The target is an RHS repeat protein from Segatella.

Target sequence: MIFCKRHIEYKGKDGVPVTLLWSYNYQCPVMKIVGATYNEMKSLSSYVALLGGRNYLPKSILQSIYDIVRNRACQTTAYVYGDRLNLSSVIEPNGYETRYSYDSEGRLESVEDYLGVLHEYSYNFKRK

Starting binder: EDEIITFDFSDLPEDDENFDEDFDRAFRRFLINNRRRARENPGISRQEYLLAFFRFIRRFFRRR

Structure prediction before any mutation:
């Protein structure tokens, strides 16, 4: 099993650590934390060490980690996946959600941003 | 047990002040497009998806 148990850290220009946590058998990033390393995240929540290996991540568990980290003044973004592992919503650092909707072919159909504004995309071409 | 892959971008040019916002926007686009590709090709292995992610990372930082 090569390359299967990993998380990602990076430092930007300001030297602030950013941690990307993975789940769904290390296939899907589920959280981005600006202001904390992976080791700091493990000390904040016992769920963190078990995230990567989970086959499925309930939104309630993701939300509980998000709430703990957000209370410590870190900028936290959570990525919520739907039934087919498409990106269903994002919990923004301010606590609001951006929601993504897909057509029957899996193409992005609309985005409801965190202010509630709907941005629609059309792939139904009758131009022929 | 879990490995941590680390990137250091502190050497990027000063004119990249919107880095986190630009990364976040491109990253969401990557997530949307790659999950649709995986859905259309249900046999895509975990290794192939991770390689696509690392290609995204390299292309994003090369663009900067």
């Amino acid at each position: 099993m090569i390359f299967c148990k990993r998380h990602i850290e990076y430092k930007g220009k300001d030297g602030v650590p950013v941690t990307l946590l993975w789940s769904y058998n290390y296939q899907c990033p589920v959280m981005k934390i600006v202001g904390a390393t992976y080791n700091e995240m493990k000390s904040l929540s016992s769920y963190v060490a078990l995230l990567g290996g989970r086959n499925y991540l309930p939104k309630s568990i993701l939300q509980s980690i998000y709430d703990i980290v957000r209370n410590r003044a870190c900028q936290t973004t959570a990525y919520v996946y739907g039934d087919r592992l498409n990106l269903s919503s994002v919990i923004e650092p301010n606590g609001y959600e951006t929601r993504y909707s897909y057509d029957s072919e899996g193409r992005l159909e609309s985005v409801e941003d965190y202010l509630g504004v709907l941005h629609e995309y059309s792939y139904n071409f009758k131009r022929k | 047990e879990d490995e941590i892959i680390t990137f250091d971008f502190s050497d990027l040019p000063e004119d990249d002040e919107n880095f986190d916002e630009d990364f976040d926007r491109a990253f969401r686009r990557f997530l949307i497009n790659n999950r649709r590709r995986a859905r259309e090709n249900p046999g895509i292995s975990r290794q192939e998806y991770l390689l696509a992610f690392f290609r995204f990372i390299r292309r994003f930082f090369r663009r900067r």

All structures and binding effects described here are predicted by computation, not measured in a laboratory.

The first mutant is E3R + R39W. In the binder's strand, Glu3 makes backbone hydrogen bonds with target Lys5 and His7, while Arg39, in its first helix, lies against the like-charged target Arg84. The pair is predicted to be harmless but no improvement, so the starting design remains the current lead. Arg3 keeps the backbone bonds and sits beside target Arg6, and Trp39 touches target Arg84 and Gly106. Relieving one charge repulsion while creating another may leave little net change.

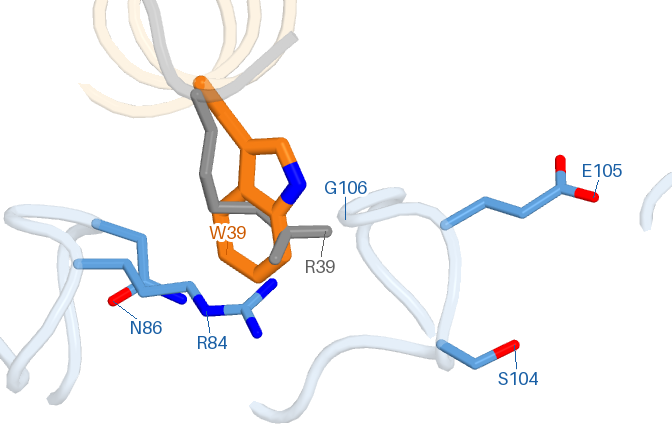
R39W near target Arg84 and Gly106, with the old side chain gray, the new one orange and target residues blue. The close-ups each come from a single predicted structure, whose polar contacts are dashed; only those that persist from model to model count as bonds in the text.

L12R + E14K alters two binder loop residues that only graze target Lys13. This mutant scores about level with the current lead and is not kept. Arg12 finds no lasting partner and Lys14 still only brushes Lys13, so the added charges probably lie too far out to matter much.

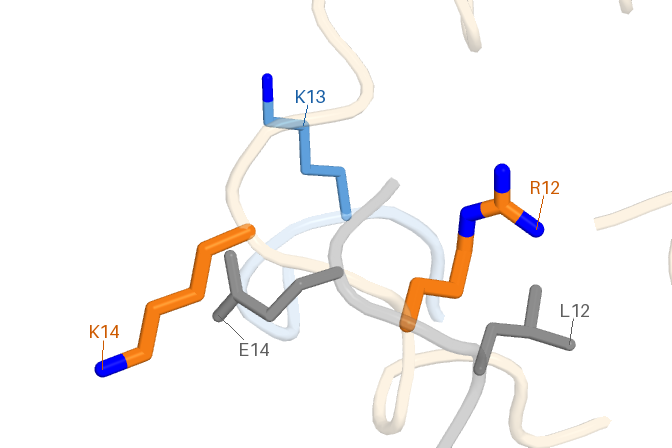
E14K and L12R, shown with target Lys13.

F7L replaces a strand residue whose ring rests on target Ile8 and Tyr10 and whose backbone pairs with target Glu9 and Lys11. The replacement is predicted to be helpful, and this mutant becomes the current lead. Leu7 keeps the pairing and the Tyr10 contact but gives up Ile8. A smaller, more flexible hydrophobic side chain may fit more comfortably beside the paired strands.

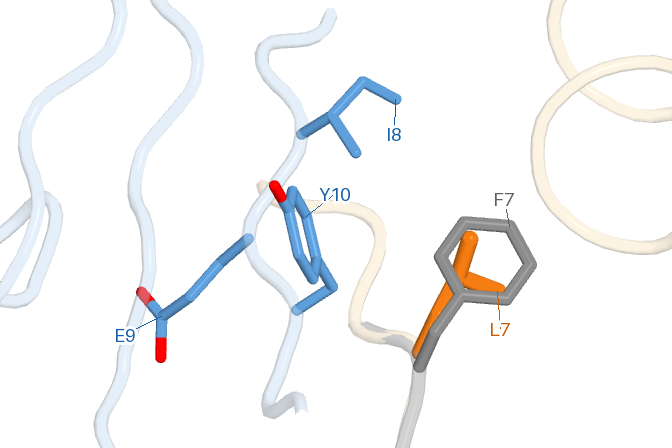
F7L beside target Ile8, Glu9 and Tyr10.

Y49F + L50I + L51Q changes the binder's second helix, where Tyr49 touches target Gln27, Leu50 grazes target Trp22 and Leu51 has no regular partner. The mutant scores below the current lead. Phe49 adds contacts with target Trp22 and Pro29, whereas neither Ile50 nor Gln51 engages the target. A beta-branched isoleucine may suit the helix less well, but the three effects cannot be separated.

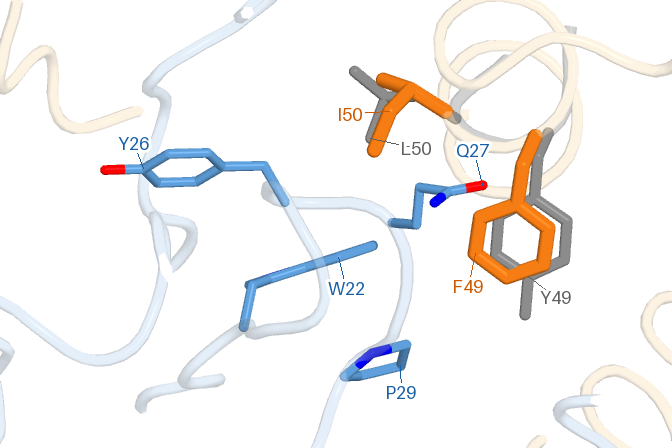
Y49F and L50I with target Trp22, Gln27 and Pro29.

L51R changes only Leu51, which makes no consistent contact with the target. It is predicted to be harmful. Arg51 makes none either, so direct contacts do not explain the result. The leucine may help support the binder's own fold.

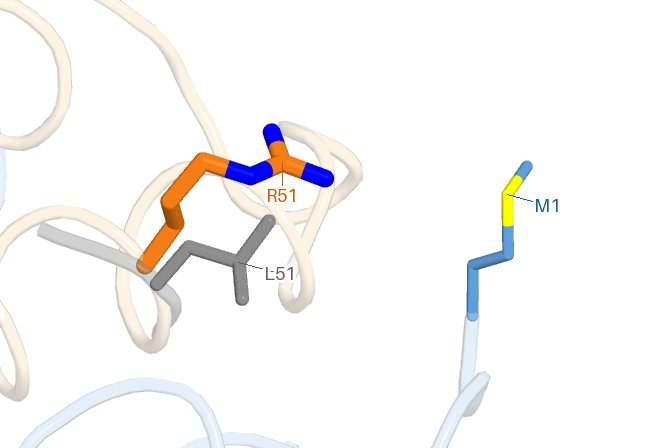
L51R, shown with target Met1.

In D2V + E3R + I5Y, all the replacements lie near the binder's N-terminus. Asp2 hydrogen-bonds to target His7 and Tyr26, Glu3 now forms a salt bridge with target Arg6, and Ile5 leans on that same arginine. The predicted effect is neutral, and the current lead stands. The side-chain hydrogen bonds and salt bridge disappear, but Val2 meets target Arg6 and His7, Tyr5 reaches target Ile8, and the backbone pairing survives. New packing may offset the lost polar interactions.

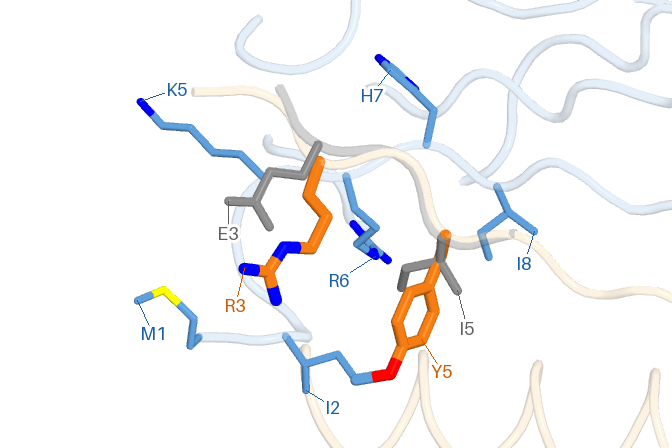
I5Y and E3R along target Lys5, Arg6, His7 and Ile8.

I32M + R35L + R36W reworks the first helix. Binder Ile32 nestles among target Leu87, Tyr100, Tyr102 and Leu108; Arg35 lies along target Leu85 and Asn86; and Arg36 meets target Gly106 and Arg107. Together the replacements score below the current lead. Met32 loses Tyr102, Leu35 shifts to target Cys28 and Tyr81, and Trp36 retains only Gly106. The original side chains may match this surface better, though no single replacement can be blamed.

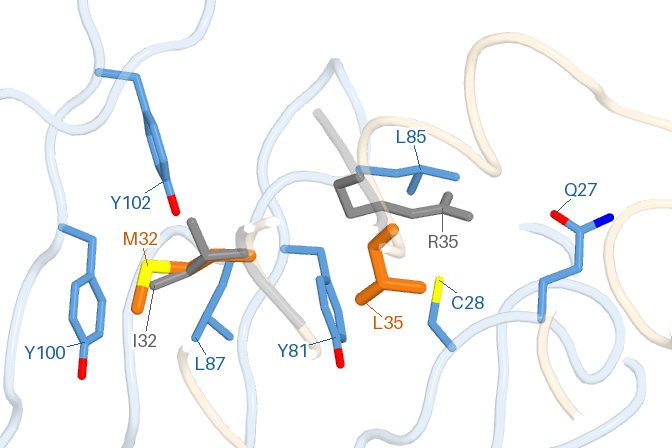
I32M and R35L among target Cys28, Tyr81, Leu85, Leu87, Tyr100 and Tyr102.

L7K + R28L involves both the strand and the first helix. Binder Leu7 touches target Tyr10, while Arg28 rests on target Val90, forms a salt bridge with Glu92 and hydrogen-bonds to Tyr100. The combination is predicted to be very harmful. The binder can no longer be placed reliably on the target, so there are no new contacts to read. Putting a charge at hydrophobic position 7 is one plausible cause, and removing the polar group at 28 is another.

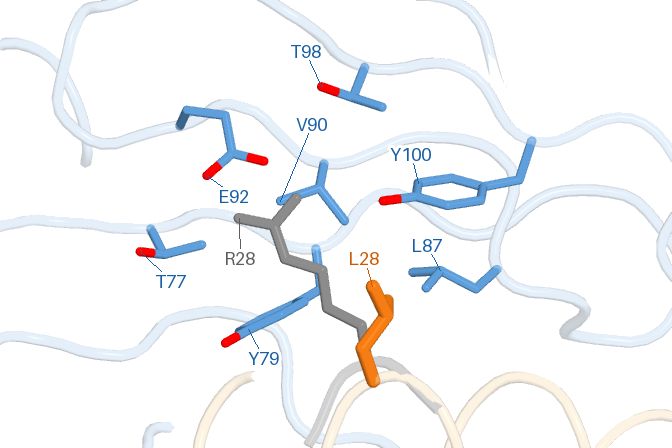
R28L with target Val90, Glu92 and Tyr100.

Next comes I4V + R28E + R46Q. Binder Ile4 touches target His7, Glu9 and Tyr38, Arg28 has the contacts just described, and Arg46, in the second helix, hydrogen-bonds to the backbone of target Asn25. This mutant scores above the current lead and takes its place. Val4 keeps Glu9 and Tyr38, and Gln46 meets target Gln27. Glu28 preserves the Val90 contact and the Tyr100 hydrogen bond despite sitting near the like-charged target Glu92, which now pairs with binder Arg25. That substitute salt bridge may make the charge reversal tolerable, but which replacement brings the gain is unknown.

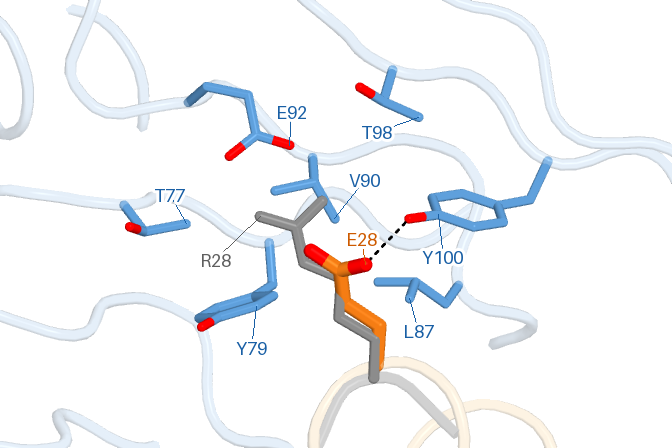
R28E with target Val90, Glu92 and Tyr100.

I5V + D15A + F54I shrinks three binder side chains. Ile5 touches target Arg6 and Ile8, loop residue Asp15 skims target Lys13, and Phe54 reaches Ile8 from the second helix. The set is predicted to be helpful and is carried forward into the current lead. Val5 keeps Arg6 and its backbone bonds, Ala15 sits clear of the target, and Ile54 only grazes Ile8. Binder Ile57 now covers Ile8, while Phe53 moves from there to target Pro29. The smaller residues may let the second helix settle more favorably.

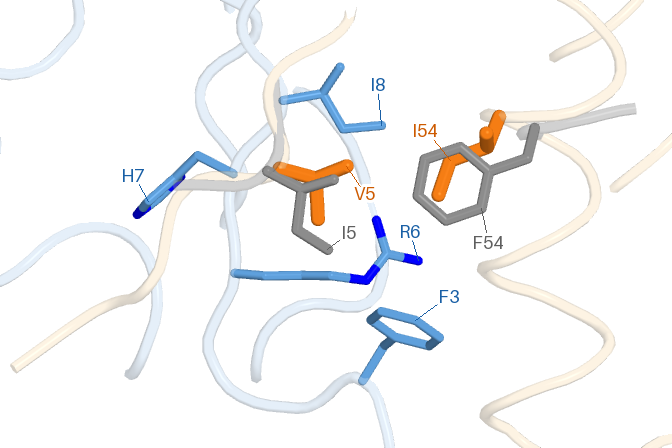
I5V and F54I around target Arg6 and Ile8.

In E14Q + R39K, the outgoing Glu14 lies against target Lys13, and Arg39 at this stage hydrogen-bonds to target Asn86. The result scores below the current lead. Gln14 touches target Gly12 and Lys13, while Lys39 loses the hydrogen bond and sits close to target Arg84. Lysine may bear the repulsion without a compensating contact, unlike the uncharged tryptophan tolerated earlier, although E14Q could also contribute.

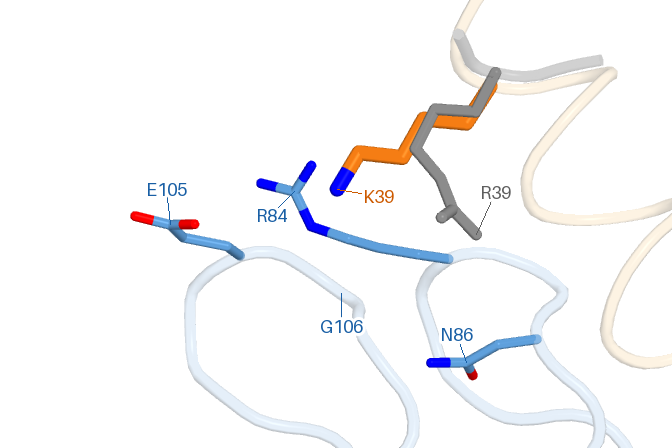
R39K near target Arg84 and Asn86.

F27M + R35N + L51I replaces Phe27, which sits on target Leu20 and Tyr79, Arg35, which touches target Leu85, and Leu51, which lies off the interface. It scores far below the current lead. Met27 keeps the same partners and Ile51 still has none, but Asn35 only skims the target, and binder Arg39 loses its bond to Asn86. Asparagine may be too short for this site, and methionine may fill the space less well than an aromatic ring.

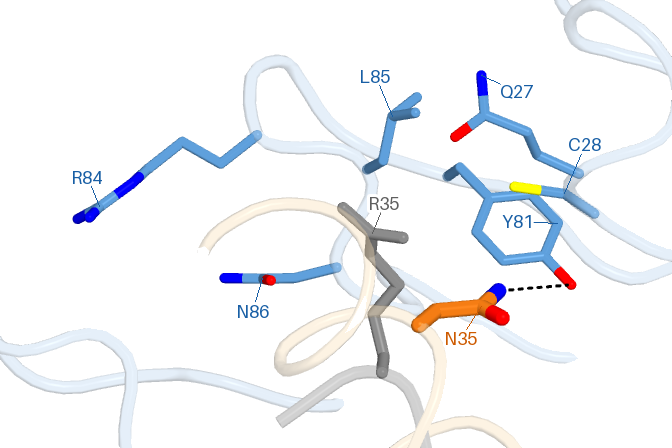
R35N with target Gln27, Cys28, Tyr81 and Leu85.

P13Y exchanges a binder loop proline that has only glancing contact with target Lys13. The prediction is that it is harmful. Tyr13 merely brushes target Lys13 and Asp14. Farther away, binder Arg35 gains contacts, but Leu50 and Phe53 both leave target Trp22, and Phe53 also leaves Pro29. Proline's rigidity may help the loop hold the rest of the binder in position.

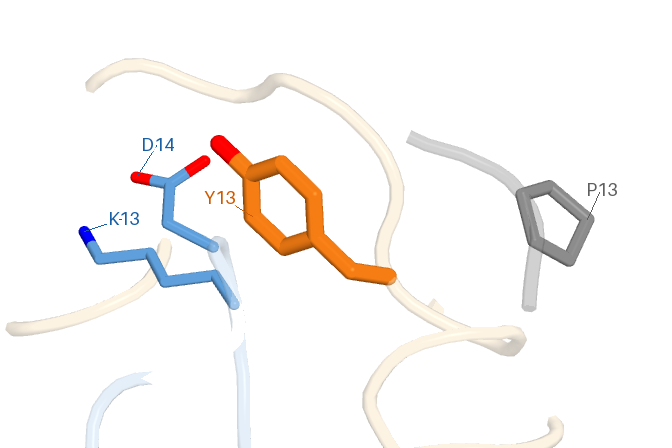
P13Y near target Lys13 and Asp14, with the old binder laid onto the new pose.

V4R + L31F enlarges two binder residues: Val4, against target Glu9 and Tyr38, and Leu31, among target Pro29, Tyr79 and Leu87. This mutant is predicted to be severely harmful. No trustworthy bound arrangement emerges, so contacts offer no explanation. Phenylalanine may overfill the space at 31, or arginine may be a poor substitute for a compact hydrophobic residue in the strand.

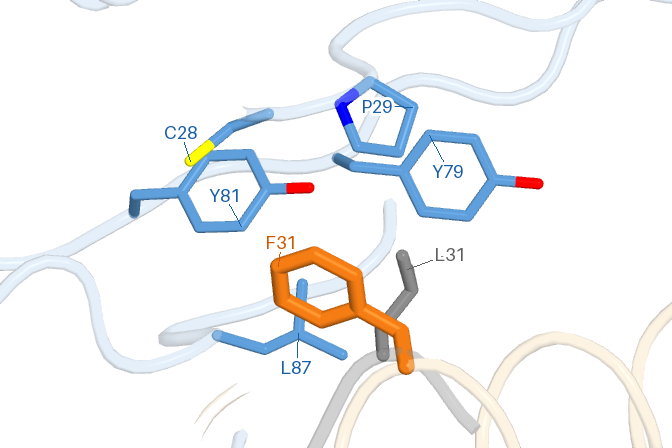
L31F among target Pro29, Tyr79 and Leu87.

L7F + P13D + A15D restores two starting residues and changes the loop proline. Binder Leu7 touches target Tyr10, Pro13 grazes target Lys13, and Ala15 has no lasting contact. The mutant scores far below the current lead. Phe7 keeps the backbone pairing but trades Tyr10 for target Ile8, and neither aspartate gains a partner. Binder Ile57 leaves Ile8, and Phe53 returns to it from target Pro29. The loss agrees with the single replacements that favored leucine at 7 and proline at 13, and may partly reflect this rearranged packing.

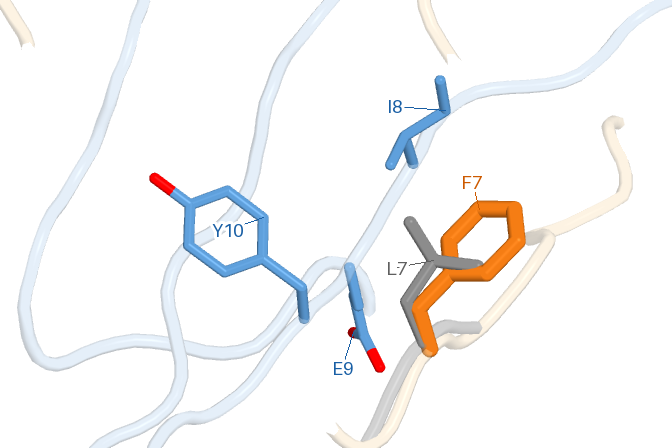
L7F beside target Ile8, Glu9 and Tyr10.

Y49R + F61Y acts on the second helix, where Tyr49 touches target Gln27 and Phe61 rests on target Tyr10. Predicted to be helpful, the pair joins the current lead. Arg49 only grazes Gln27, while Tyr61 keeps Tyr10 and extends to target Gly12 and Lys13. Binder Leu12 also meets Lys13, and Glu3 regains its salt bridge with target Arg6. Tyrosine's hydroxyl may suit this polar edge of the site, though neither replacement is tested alone.

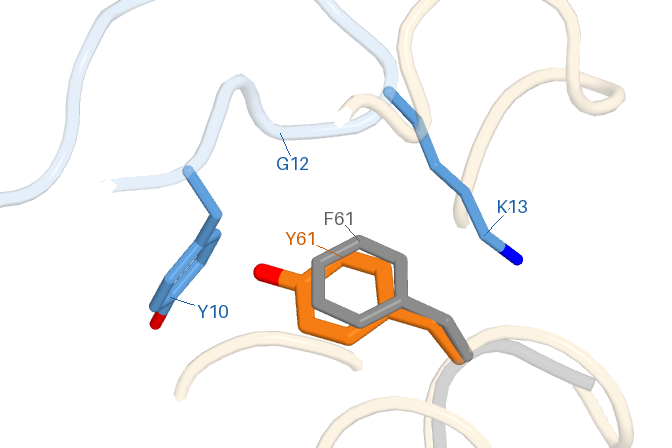
F61Y with target Tyr10, Gly12 and Lys13.

V5E + L12A + Y61N changes Val5, which leans on target Arg6, Leu12, which touches target Lys13, and Tyr61, which spans target Tyr10, Gly12 and Lys13. These replacements are predicted to be very harmful. Glu5 keeps Arg6 and its backbone bonds, but Ala12 and Asn61 both lose hold of the target, and binder Glu3 no longer pairs with target Lys5. Lost packing around Tyr10 and Lys13, along with a fraying strand, probably contributes.

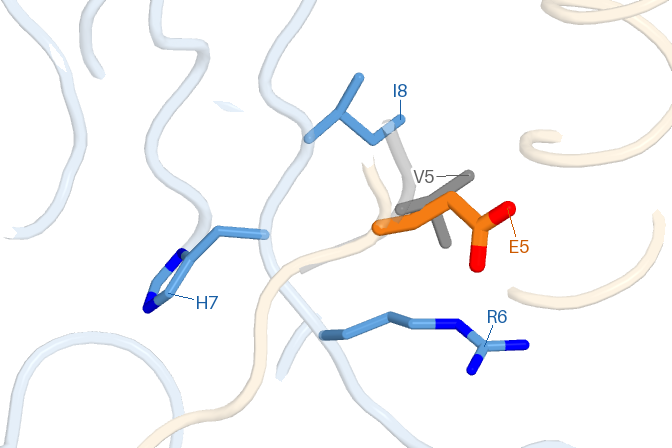
V5E beside target Arg6, His7 and Ile8.

In L12F + R35M + R49A, the outgoing Leu12 touches target Lys13 and Arg49 skims target Gln27. Binder Arg35 lies against target Cys28, Tyr81 and Leu85 and hydrogen-bonds to the Leu85 backbone. The mutant scores below the current lead. Ala49 does contact Gln27, but Phe12 disengages, Met35 only brushes Leu85, and binder Arg39 loses its bond to target Asn86. Methionine cannot donate arginine's hydrogen bond, which may account for part of the loss.

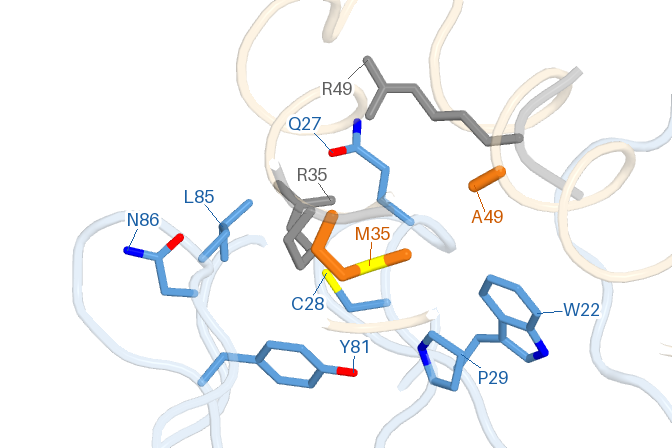
R35M and R49A with target Gln27, Cys28, Tyr81 and Leu85.

The best design overall carries I4V + I5V + F7L + D15A + R28E + R46Q + Y49R + F54I + F61Y. It scores far above the starting binder, and its interface is predicted with confidence.

Final binder: EDEVVTLDFSDLPEADENFDEDFDRAFERFLINNRRRARENPGISQQERLLAFIRFIRRFYRRR

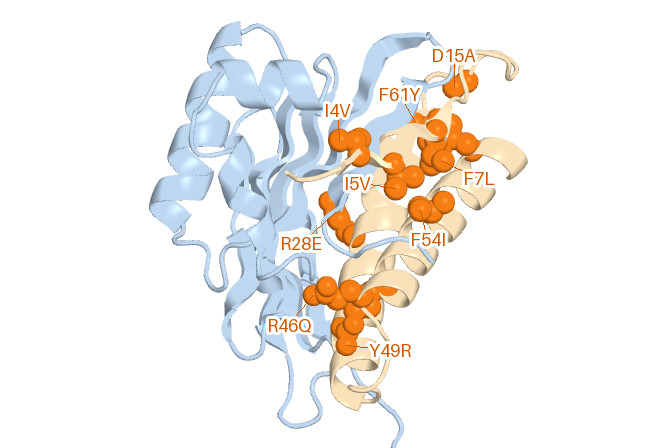
The whole final complex, with the target pale blue, the binder pale orange and side chains that differ from the start as orange spheres.

Against this target, the predictions favor a binder strand whose backbone, at positions 3, 5, 7 and 9, pairs with target Lys5, His7, Glu9 and Lys11. Modest hydrophobic side chains suit it: valine at 4 and 5, and especially leucine at 7, the only gain traced to a single replacement.

On the binder's first helix, they favor hydrophobic Phe27, Leu31 and Ile32 over the patch formed by target Leu20, Pro29, Tyr79, Leu87 and Tyr100. Around these belong polar side chains: a hydrogen-bonding residue at 28 for target Tyr100, an arginine at 25 for target Glu92, and arginines at 35 and 39 for target Leu85 and Asn86. On the second helix, they favor hydrophobic Leu50, Phe53 and Ile57 across target Ile8, Trp22 and Pro29, with tyrosine at 61 reaching target Tyr10 and Lys13.

The clearest things to avoid are phenylalanine at binder position 7, tyrosine in place of Pro13 and arginine in place of Leu51, even though the latter two positions have little or no target contact. On the less direct evidence of combined replacements, the predictions also argue against charges at 4, 5 or 7, extra bulk at 31, loss of the ring at 27 or 61, a nonpolar residue at 28, and giving up Arg35.